# Nanobody edits against a cysteine-rich CPCC domain-containing protein

Target, a cysteine-rich CPCC domain-containing protein from Pseudomonadota: MTHDTKFPCPCCGYRVHDREPGFNQVCPICGWEDDLTQLRFARMPGSSNTVSLEEAQLNFRDYGASERRSIGNTRTPVEGEIRDDGWRPIDPSRDNIEQPVRGIAYGDSYPWPDTTVLYYWRMSYWRRVVG

Starting nanobody, numbered sequentially along the chain: QVQLQESGGGSVQAGGSLRLSCVASGSSFSLYVMDWYRQAPGKQRELVAGINKQGYPNYGDFVKGRFTISRDNAKNTVYLQMDSLKPEDTAVYYCAAERQDYFGYKTEYWGHGTQVTVSS

Folding the sequences together gives this model.
């Protein structure tokens, strides 16, 4: 399977995963575990990853890993590993990142069957603000 | 080390239902993504459904709402409810457990499979 059919890690942007978003694959480049809840609620810490996606992206910029515990377990991208088109770190002034509301069960509100619409940097982002 | 044992397979008429179960032995069931795969004679093994560590499912396109995956971490069990069965669903169904570590190494365990046969 070519890297063109792979899914991006949202922390570093590289197409490394062979499962759709949220199937708990660990990015070999940055160490981020692909957690569906933390993709949707990208400012929420404390699910599969100690830090939020937003914080992990800053960590990757600053020291090359999603979290300090992943330092030494990362690598640079290999030939053929490309960033997803248009990937960039979260920008709170542009991105309509959802915040969870205490007491709400979200399981039925995920965008099945196509969870790739949770990729905030894509034109297909389900919460994209038009205007 | 994880060992997986499927049950619930059998023969059914088209339009019928079956419920597959897969019981995992070993520790840390909640850390695994659980999948059901199937393989018909002469075909490649294909993903039927998966359920992530948080309990969110996905399905192969051919499922079209007919099957439901669920997990019960207290019982170390994953289920596949199969409704509106078609002869094309005839296959051996396999339970799988997978996880990746920080180094990206994928660990997989597979059950022995259970036969599902759907008659016209």
């Amino acid at each position: 399977m070519t890297h063109d059919t792979k899914f991006p890690c949202p922390c570093c942007g590289y197409r490394v995963h062979d499962r759709e978003p949220g199937f708990n694959q660990v990015c070999p480049i940055c160490g981020w575990e692909d957690d569906l809840t933390q993709l949707r609620f990208a400012r929420m810490p404390g699910s599969s990853n100690t830090v939020s996606l937003e914080e992990a992206q800053l960590n990757f910029r600053d020291y090359g890993a999603s979290e300090r515990r992943s330092i030494g377990n990362t690598r640079t991208p290999v030939e053929g590993e490309i960033r997803d088109d248009g990937w960039r770190p979260i920008d709170p002034s542009r991105d309509n990142i959802e915040q969870p509301v205490r007491g709400i069960a979200y399981g039925d509100s995920y965008p099945w069957p196509d969870t790739t619409v949770l990729y905030y940097w894509r034109m297909s982002y389900w919460r994209r603000v038009v205007g | 080390q994880v060992q997986l044992q499927e049950s619930g397979g059998g023969s059914v008429q088209a339009g019928g239902s079956l419920r597959l179960s897969c019981v995992a032995s070993g520790s840390s069931f909640s850390l695994y993504v659980m999948d059901w795969y199937r393989q018909a004679p002469g075909k490649q093994r294909e993903l039927v459904a998966g359920i992530n560590k948080q309990g969110y499912p996905n399905y192969g396109d051919f499922v079209k709402g007919r099957f439901t995956i669920s997990r019960d971490n207290a019982k170390n069990t994953v289920y596949l409810q199969m409704d509106s069965l078609k002869p094309e669903d005839t296959a051996v169904y396999y339970c799988a457990a997978e996880r990746q570590d920080y180094f990206g190494y994928k660990t997989e365990y597979w059950g022995h499979g259970t036969q599902v046969t759907v008659s016209s």

All structures and effects on binding were predicted computationally, and none was measured.

## The CDR3 and CDR2 contact surfaces

The first mutant carried Y102R in CDR3, where the tyrosine had rested against target R69 and hydrogen-bonded to it. Y102R was predicted to improve binding and entered the working design. The arginine still lay against R69, and its backbone now hydrogen-bonded to target N73. That bond may have outweighed the cost of bringing like charges together.

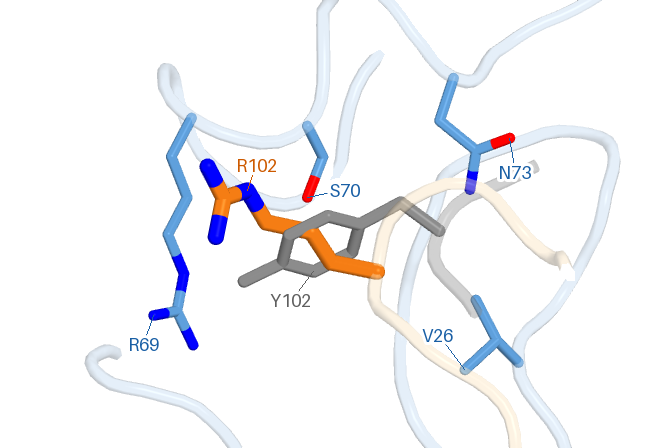
Y102R beside target V26, R69, S70 and N73, with the old side chain gray, the new one orange and target residues blue. Each close-up shows one of several predicted models, with close polar atoms joined by dashes; the text counts only contacts that most of the models share.

P57A replaced a CDR2 proline that had leaned on target W112. The verdict was likely worse binding, and the proline stayed. Alanine only grazed target F23 and W112, and binder Y56 lost contact with target G107. The proline ring probably supplied both a nonpolar surface for the tryptophan and a restraint on the loop.

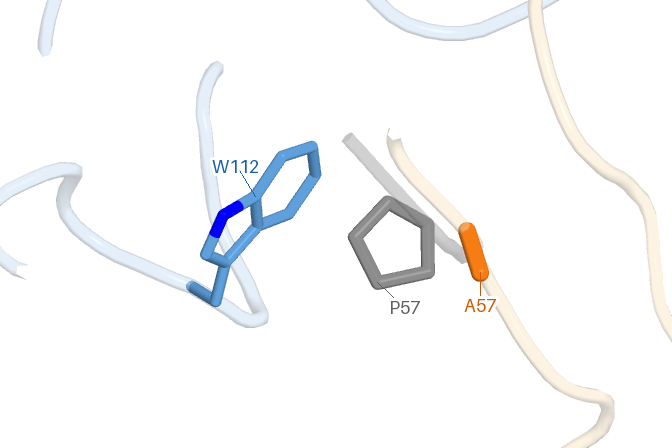
P57A with target W112.

The next mutant combined Y56R in CDR2 with F103V in CDR3. The tyrosine had contacted target L36, G107 and Y110, and the phenylalanine target N73. By the model's reckoning, this was a far weaker binder than the working design, and it was dropped. Both replacements kept those partners, R56 added a hydrogen bond to the G107 backbone, and binder Q100 reached target Q25. These contacts did not explain the loss, although either aromatic ring may have mattered.

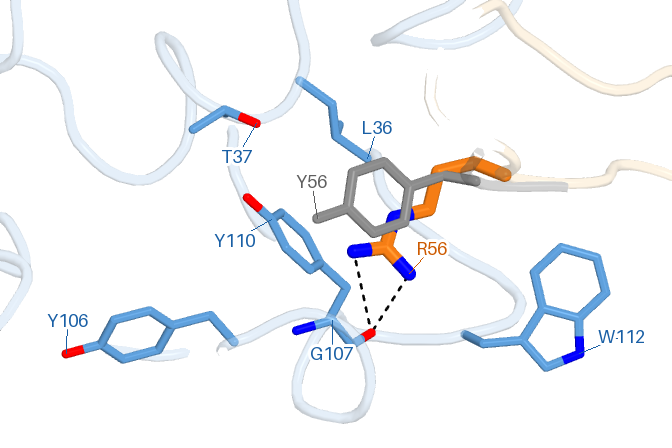
Y56R among target L36, G107, Y110 and W112.

## CDR3 and the target segment from D18 to V26

E98D and D101W were made together in CDR3. E98 had formed a salt bridge with target R19, while D101 had only brushed target V26. All told, the mutant was predicted to bind more weakly, and neither edit was kept. D98 made no lasting contact, W101 remained peripheral, and binder Q100 gained contact with target Q25. Aspartate was probably too short to reach R19, though a cost from the tryptophan could not be excluded.

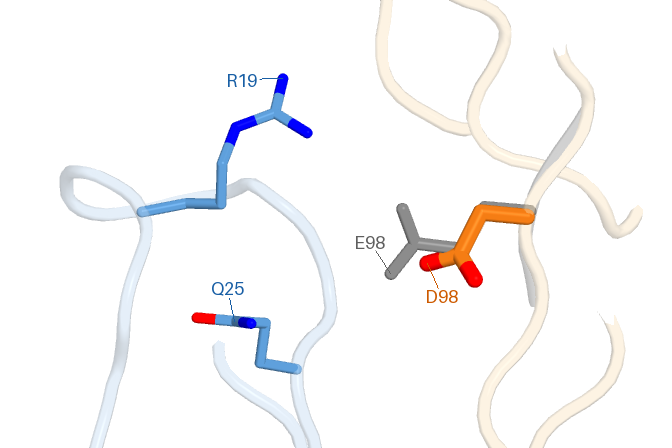
E98D with target R19 and Q25.

Q100S shortened a CDR3 glutamine that had touched target V26 and hydrogen-bonded to its backbone. The edit greatly improved predicted binding and joined the working design. Serine preserved these interactions and also lay against target Q25. Binder K106 gained a salt bridge with target D18, binder R102 shifted its packing from target R69 to N73, and binder Y56 left target G107. The shorter polar side chain may have let CDR3 settle closer.

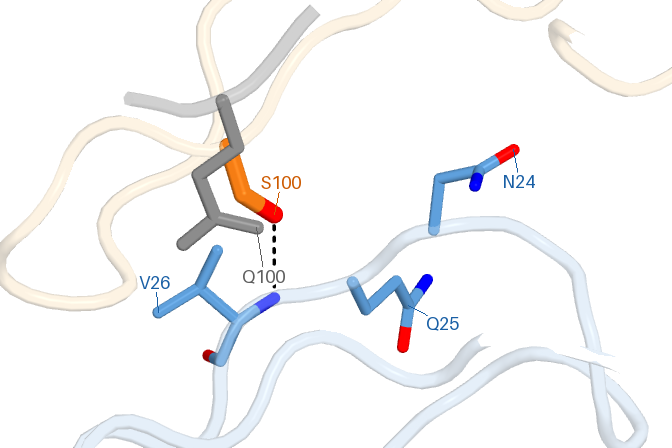
Q100S beside target N24, Q25 and V26.

R102H and K106N changed the CDR3 residues that met target N73 and D18, respectively. In short, binding was likely much worse, and both edits were discarded. H102 lay against target R69 and hydrogen-bonded to it and to the target G31 backbone. However, N106 found no stable partner, and binder S100 lost its hydrogen bond to target V26. Losing that bond and the D18 salt bridge plausibly outweighed the gains, but the edits were not tested separately.

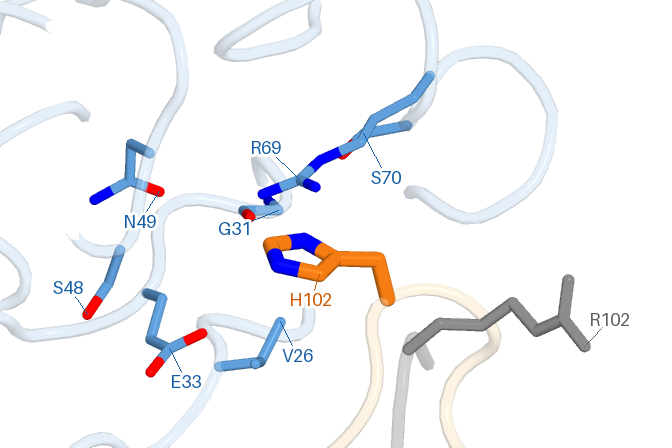
R102H with nearby target residues, including V26, G31 and R69.

## CDR1 and the flanks of the interface

D35Y replaced the binder's CDR1 aspartate, which had formed a salt bridge with target R19. The model rated this mutant a far weaker binder than the working design, which stood unchanged. It could not be placed reliably on the target, so its contacts were unknown. A bulky, neutral tyrosine would remove the charge pairing and might also crowd the site.

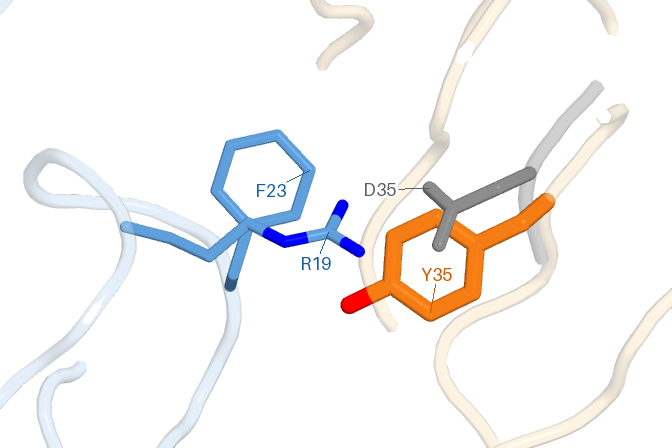
D35Y with target R19 and F23.

Y56R was next paired with F103D. Binder Y56 now lay against target L36, Y110 and W112, and binder F103 against target N73. Overall, the mutant was expected to bind much more weakly and was set aside. Both new residues retained these neighbors, but binder R102 came close to the like-charged target R69. That repulsion, or the exchange of either aromatic ring for a charged group, may have contributed.

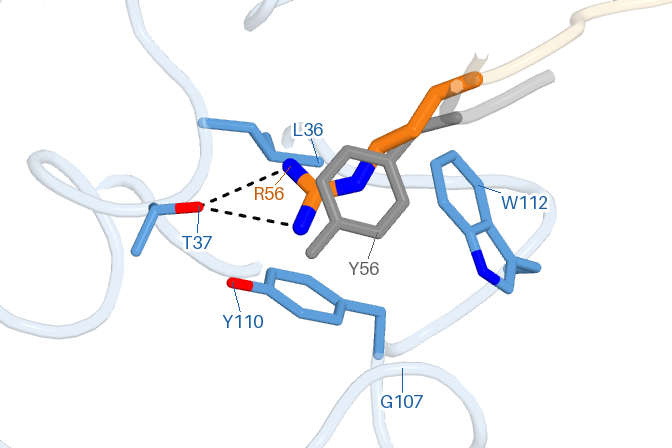
Y56R near target L36, T37, Y110 and W112.

S28T in CDR1 and E108T in CDR3 altered residues with no persistent target contact. Together they were predicted to improve binding, and both were carried forward. Neither threonine engaged the target steadily, so the contacts offered no explanation, and neither edit could be credited alone.

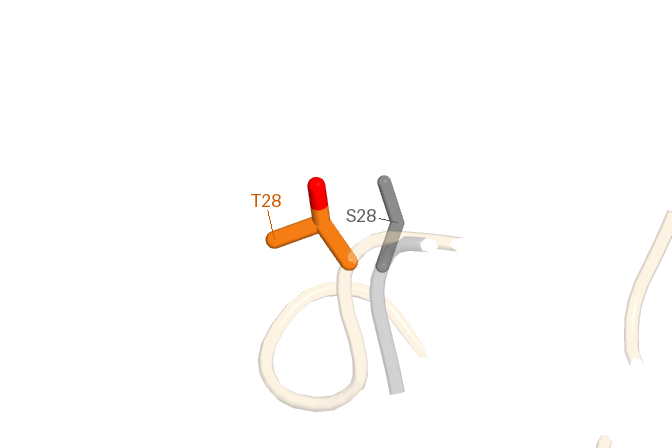
S28T, with no target residue near enough to be drawn.

## Packing around target W112, V26 and F23

Y56M and P57I changed adjacent CDR2 residues. The tyrosine had contacted target L36, Y110 and W112, and the proline had shared W112. The prediction came down to worse binding, so the working design was retained. Methionine kept L36 and Y110 but lost W112, which isoleucine scarcely reached. New contacts of binder N58 with target W112 and binder K106 with target Q25 apparently did not make up for the lost ring packing.

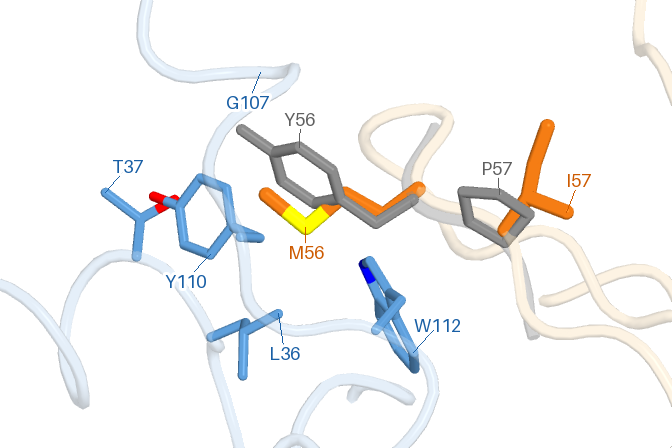
Y56M and P57I beside target L36, Y110 and W112.

S100G removed the CDR3 side chain that had fitted against target Q25 and V26 and hydrogen-bonded to the V26 backbone. As modelled, the mutant was a much weaker binder than the working design, and serine stayed. Glycine made only glancing contact with V26. Smallness alone therefore seemed insufficient, since glycine has no hydroxyl to offer and may also loosen the loop.

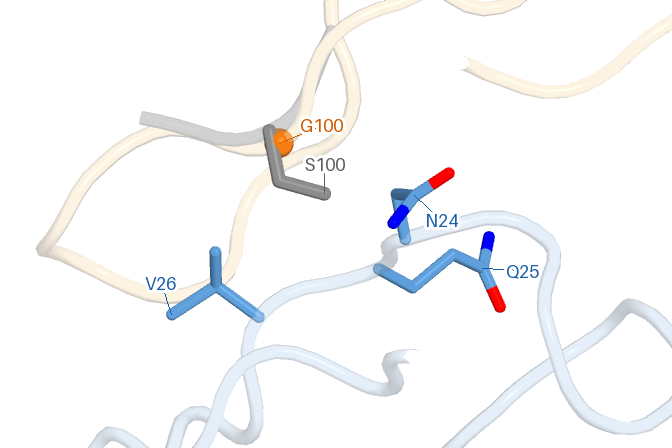
S100G with target N24, Q25 and V26.

V33L in CDR1 was combined with Y56F in CDR2. The valine had sat against target F23 and N24, and the tyrosine against target L36, Y110 and W112. Taken together, the edits gave far weaker computed binding and were not adopted. No dependable arrangement of the complex emerged. Leucine might have overfilled its site, but this mutant alone could not separate the edits.

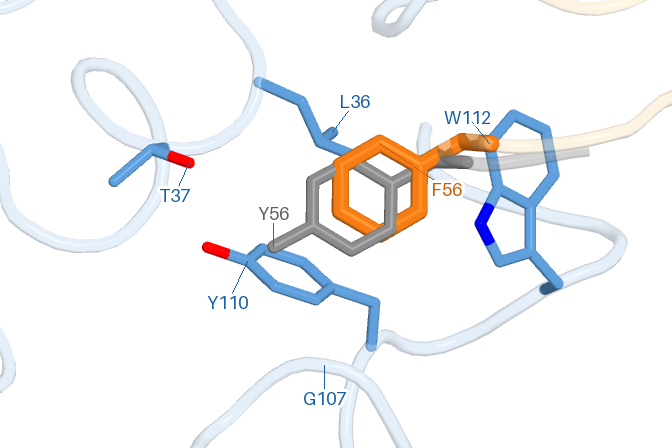
Y56F from the double mutant, near target L36, Y110 and W112.

Y56F was then made alone, removing the hydroxyl from the ring that met target L36, Y110 and W112. It had essentially no effect on predicted binding, and the working design kept tyrosine. Phenylalanine held the same contacts, suggesting that the ring mattered more than the hydroxyl. This also pointed to V33L as the likely cause of the preceding loss.

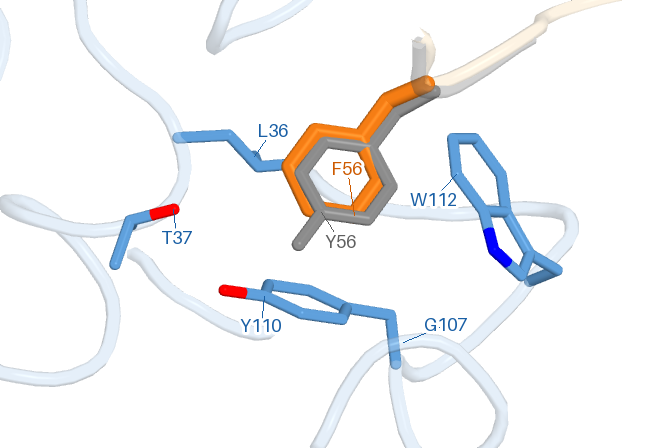
Y56F alone, near target L36, Y110 and W112.

N52D in CDR2 was paired with G104P in CDR3. The asparagine had hydrogen-bonded to the target G22 backbone and touched target F23, while the glycine had skimmed target V26 and P28. The upshot was likely far worse binding, and both edits were dropped. The model gave no trustworthy placement. Aspartate cannot donate a hydrogen bond as the asparagine amide can, and proline restricts the backbone, so either edit could have been responsible.

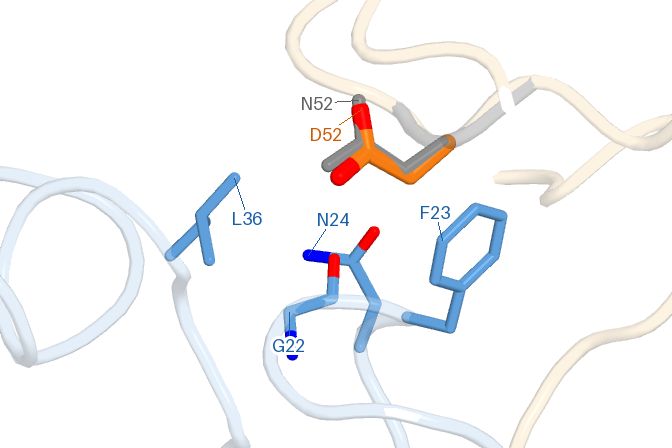
N52D overlaid on the earlier design's pose, with target G22, F23, N24 and L36.

S100I put a branched, nonpolar residue where serine had contacted target Q25 and V26 and bonded to the V26 backbone. In the model's estimate, this mutant bound far more weakly than the working design, and it was not kept. Its position on the target was uncertain. Isoleucine lacks the hydrogen-bonding group that both serine and glutamine offered, and its branching may have crowded the site.

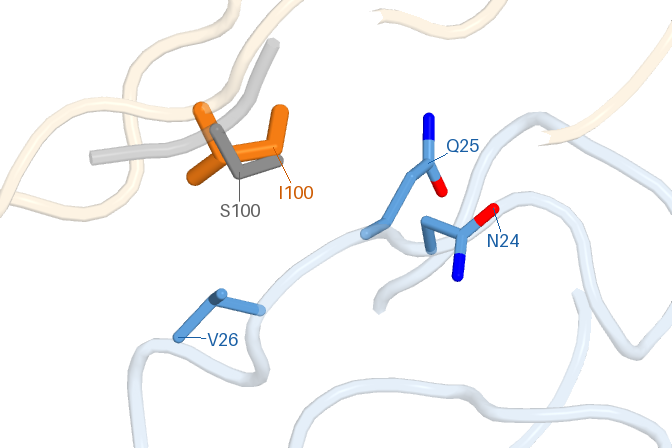
S100I overlaid on the earlier design's pose, with target N24, Q25 and V26.

## The whole interface

The best design carried S28T, Q100S, Y102R and E108T. It was predicted to bind far better than the starting nanobody, with a confidently modelled interface.

Final sequence: QVQLQESGGGSVQAGGSLRLSCVASGSTFSLYVMDWYRQAPGKQRELVAGINKQGYPNYGDFVKGRFTISRDNAKNTVYLQMDSLKPEDTAVYYCAAERSDRFGYKTTYWGHGTQVTVSS

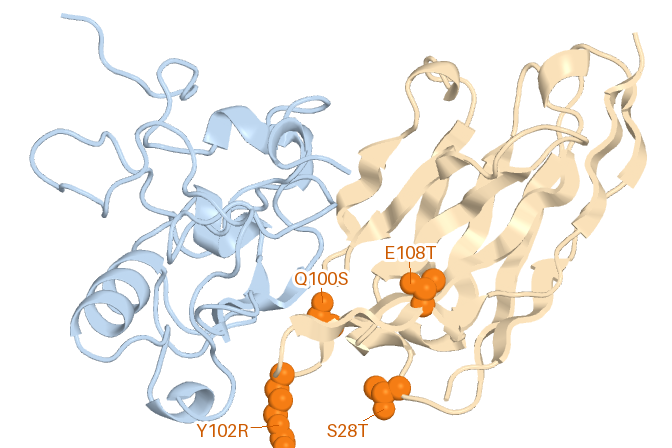
The final complex, with the target pale blue, the binder pale orange and side chains that differ from the start as orange spheres.

The predictions favored a binder that matched the target's charges, with D35 and E98 reaching target R19, K106 reaching target D18, and the unvaried K53 reaching target E33. The clearest preference was at binder position 100, for a small polar side chain able to hydrogen-bond to the target V26 backbone. Serine surpassed glutamine, glycine and isoleucine there.

Against target L36, Y110 and W112, the predictions favored an aromatic ring at binder position 56, either tyrosine or phenylalanine, followed by P57. Near target N73, arginine was preferred to tyrosine at binder position 102. Keeping binder V33 and N52 beside target F23, along with binder F103 and G104, also appeared favorable, although these were changed only in pairs, as were the peripheral positions 28 and 108.

The predictions argued against shortening or neutralizing salt-bridge partners, adding bulk at binder position 33, and giving up ring packing on target W112, even when new contacts appeared elsewhere.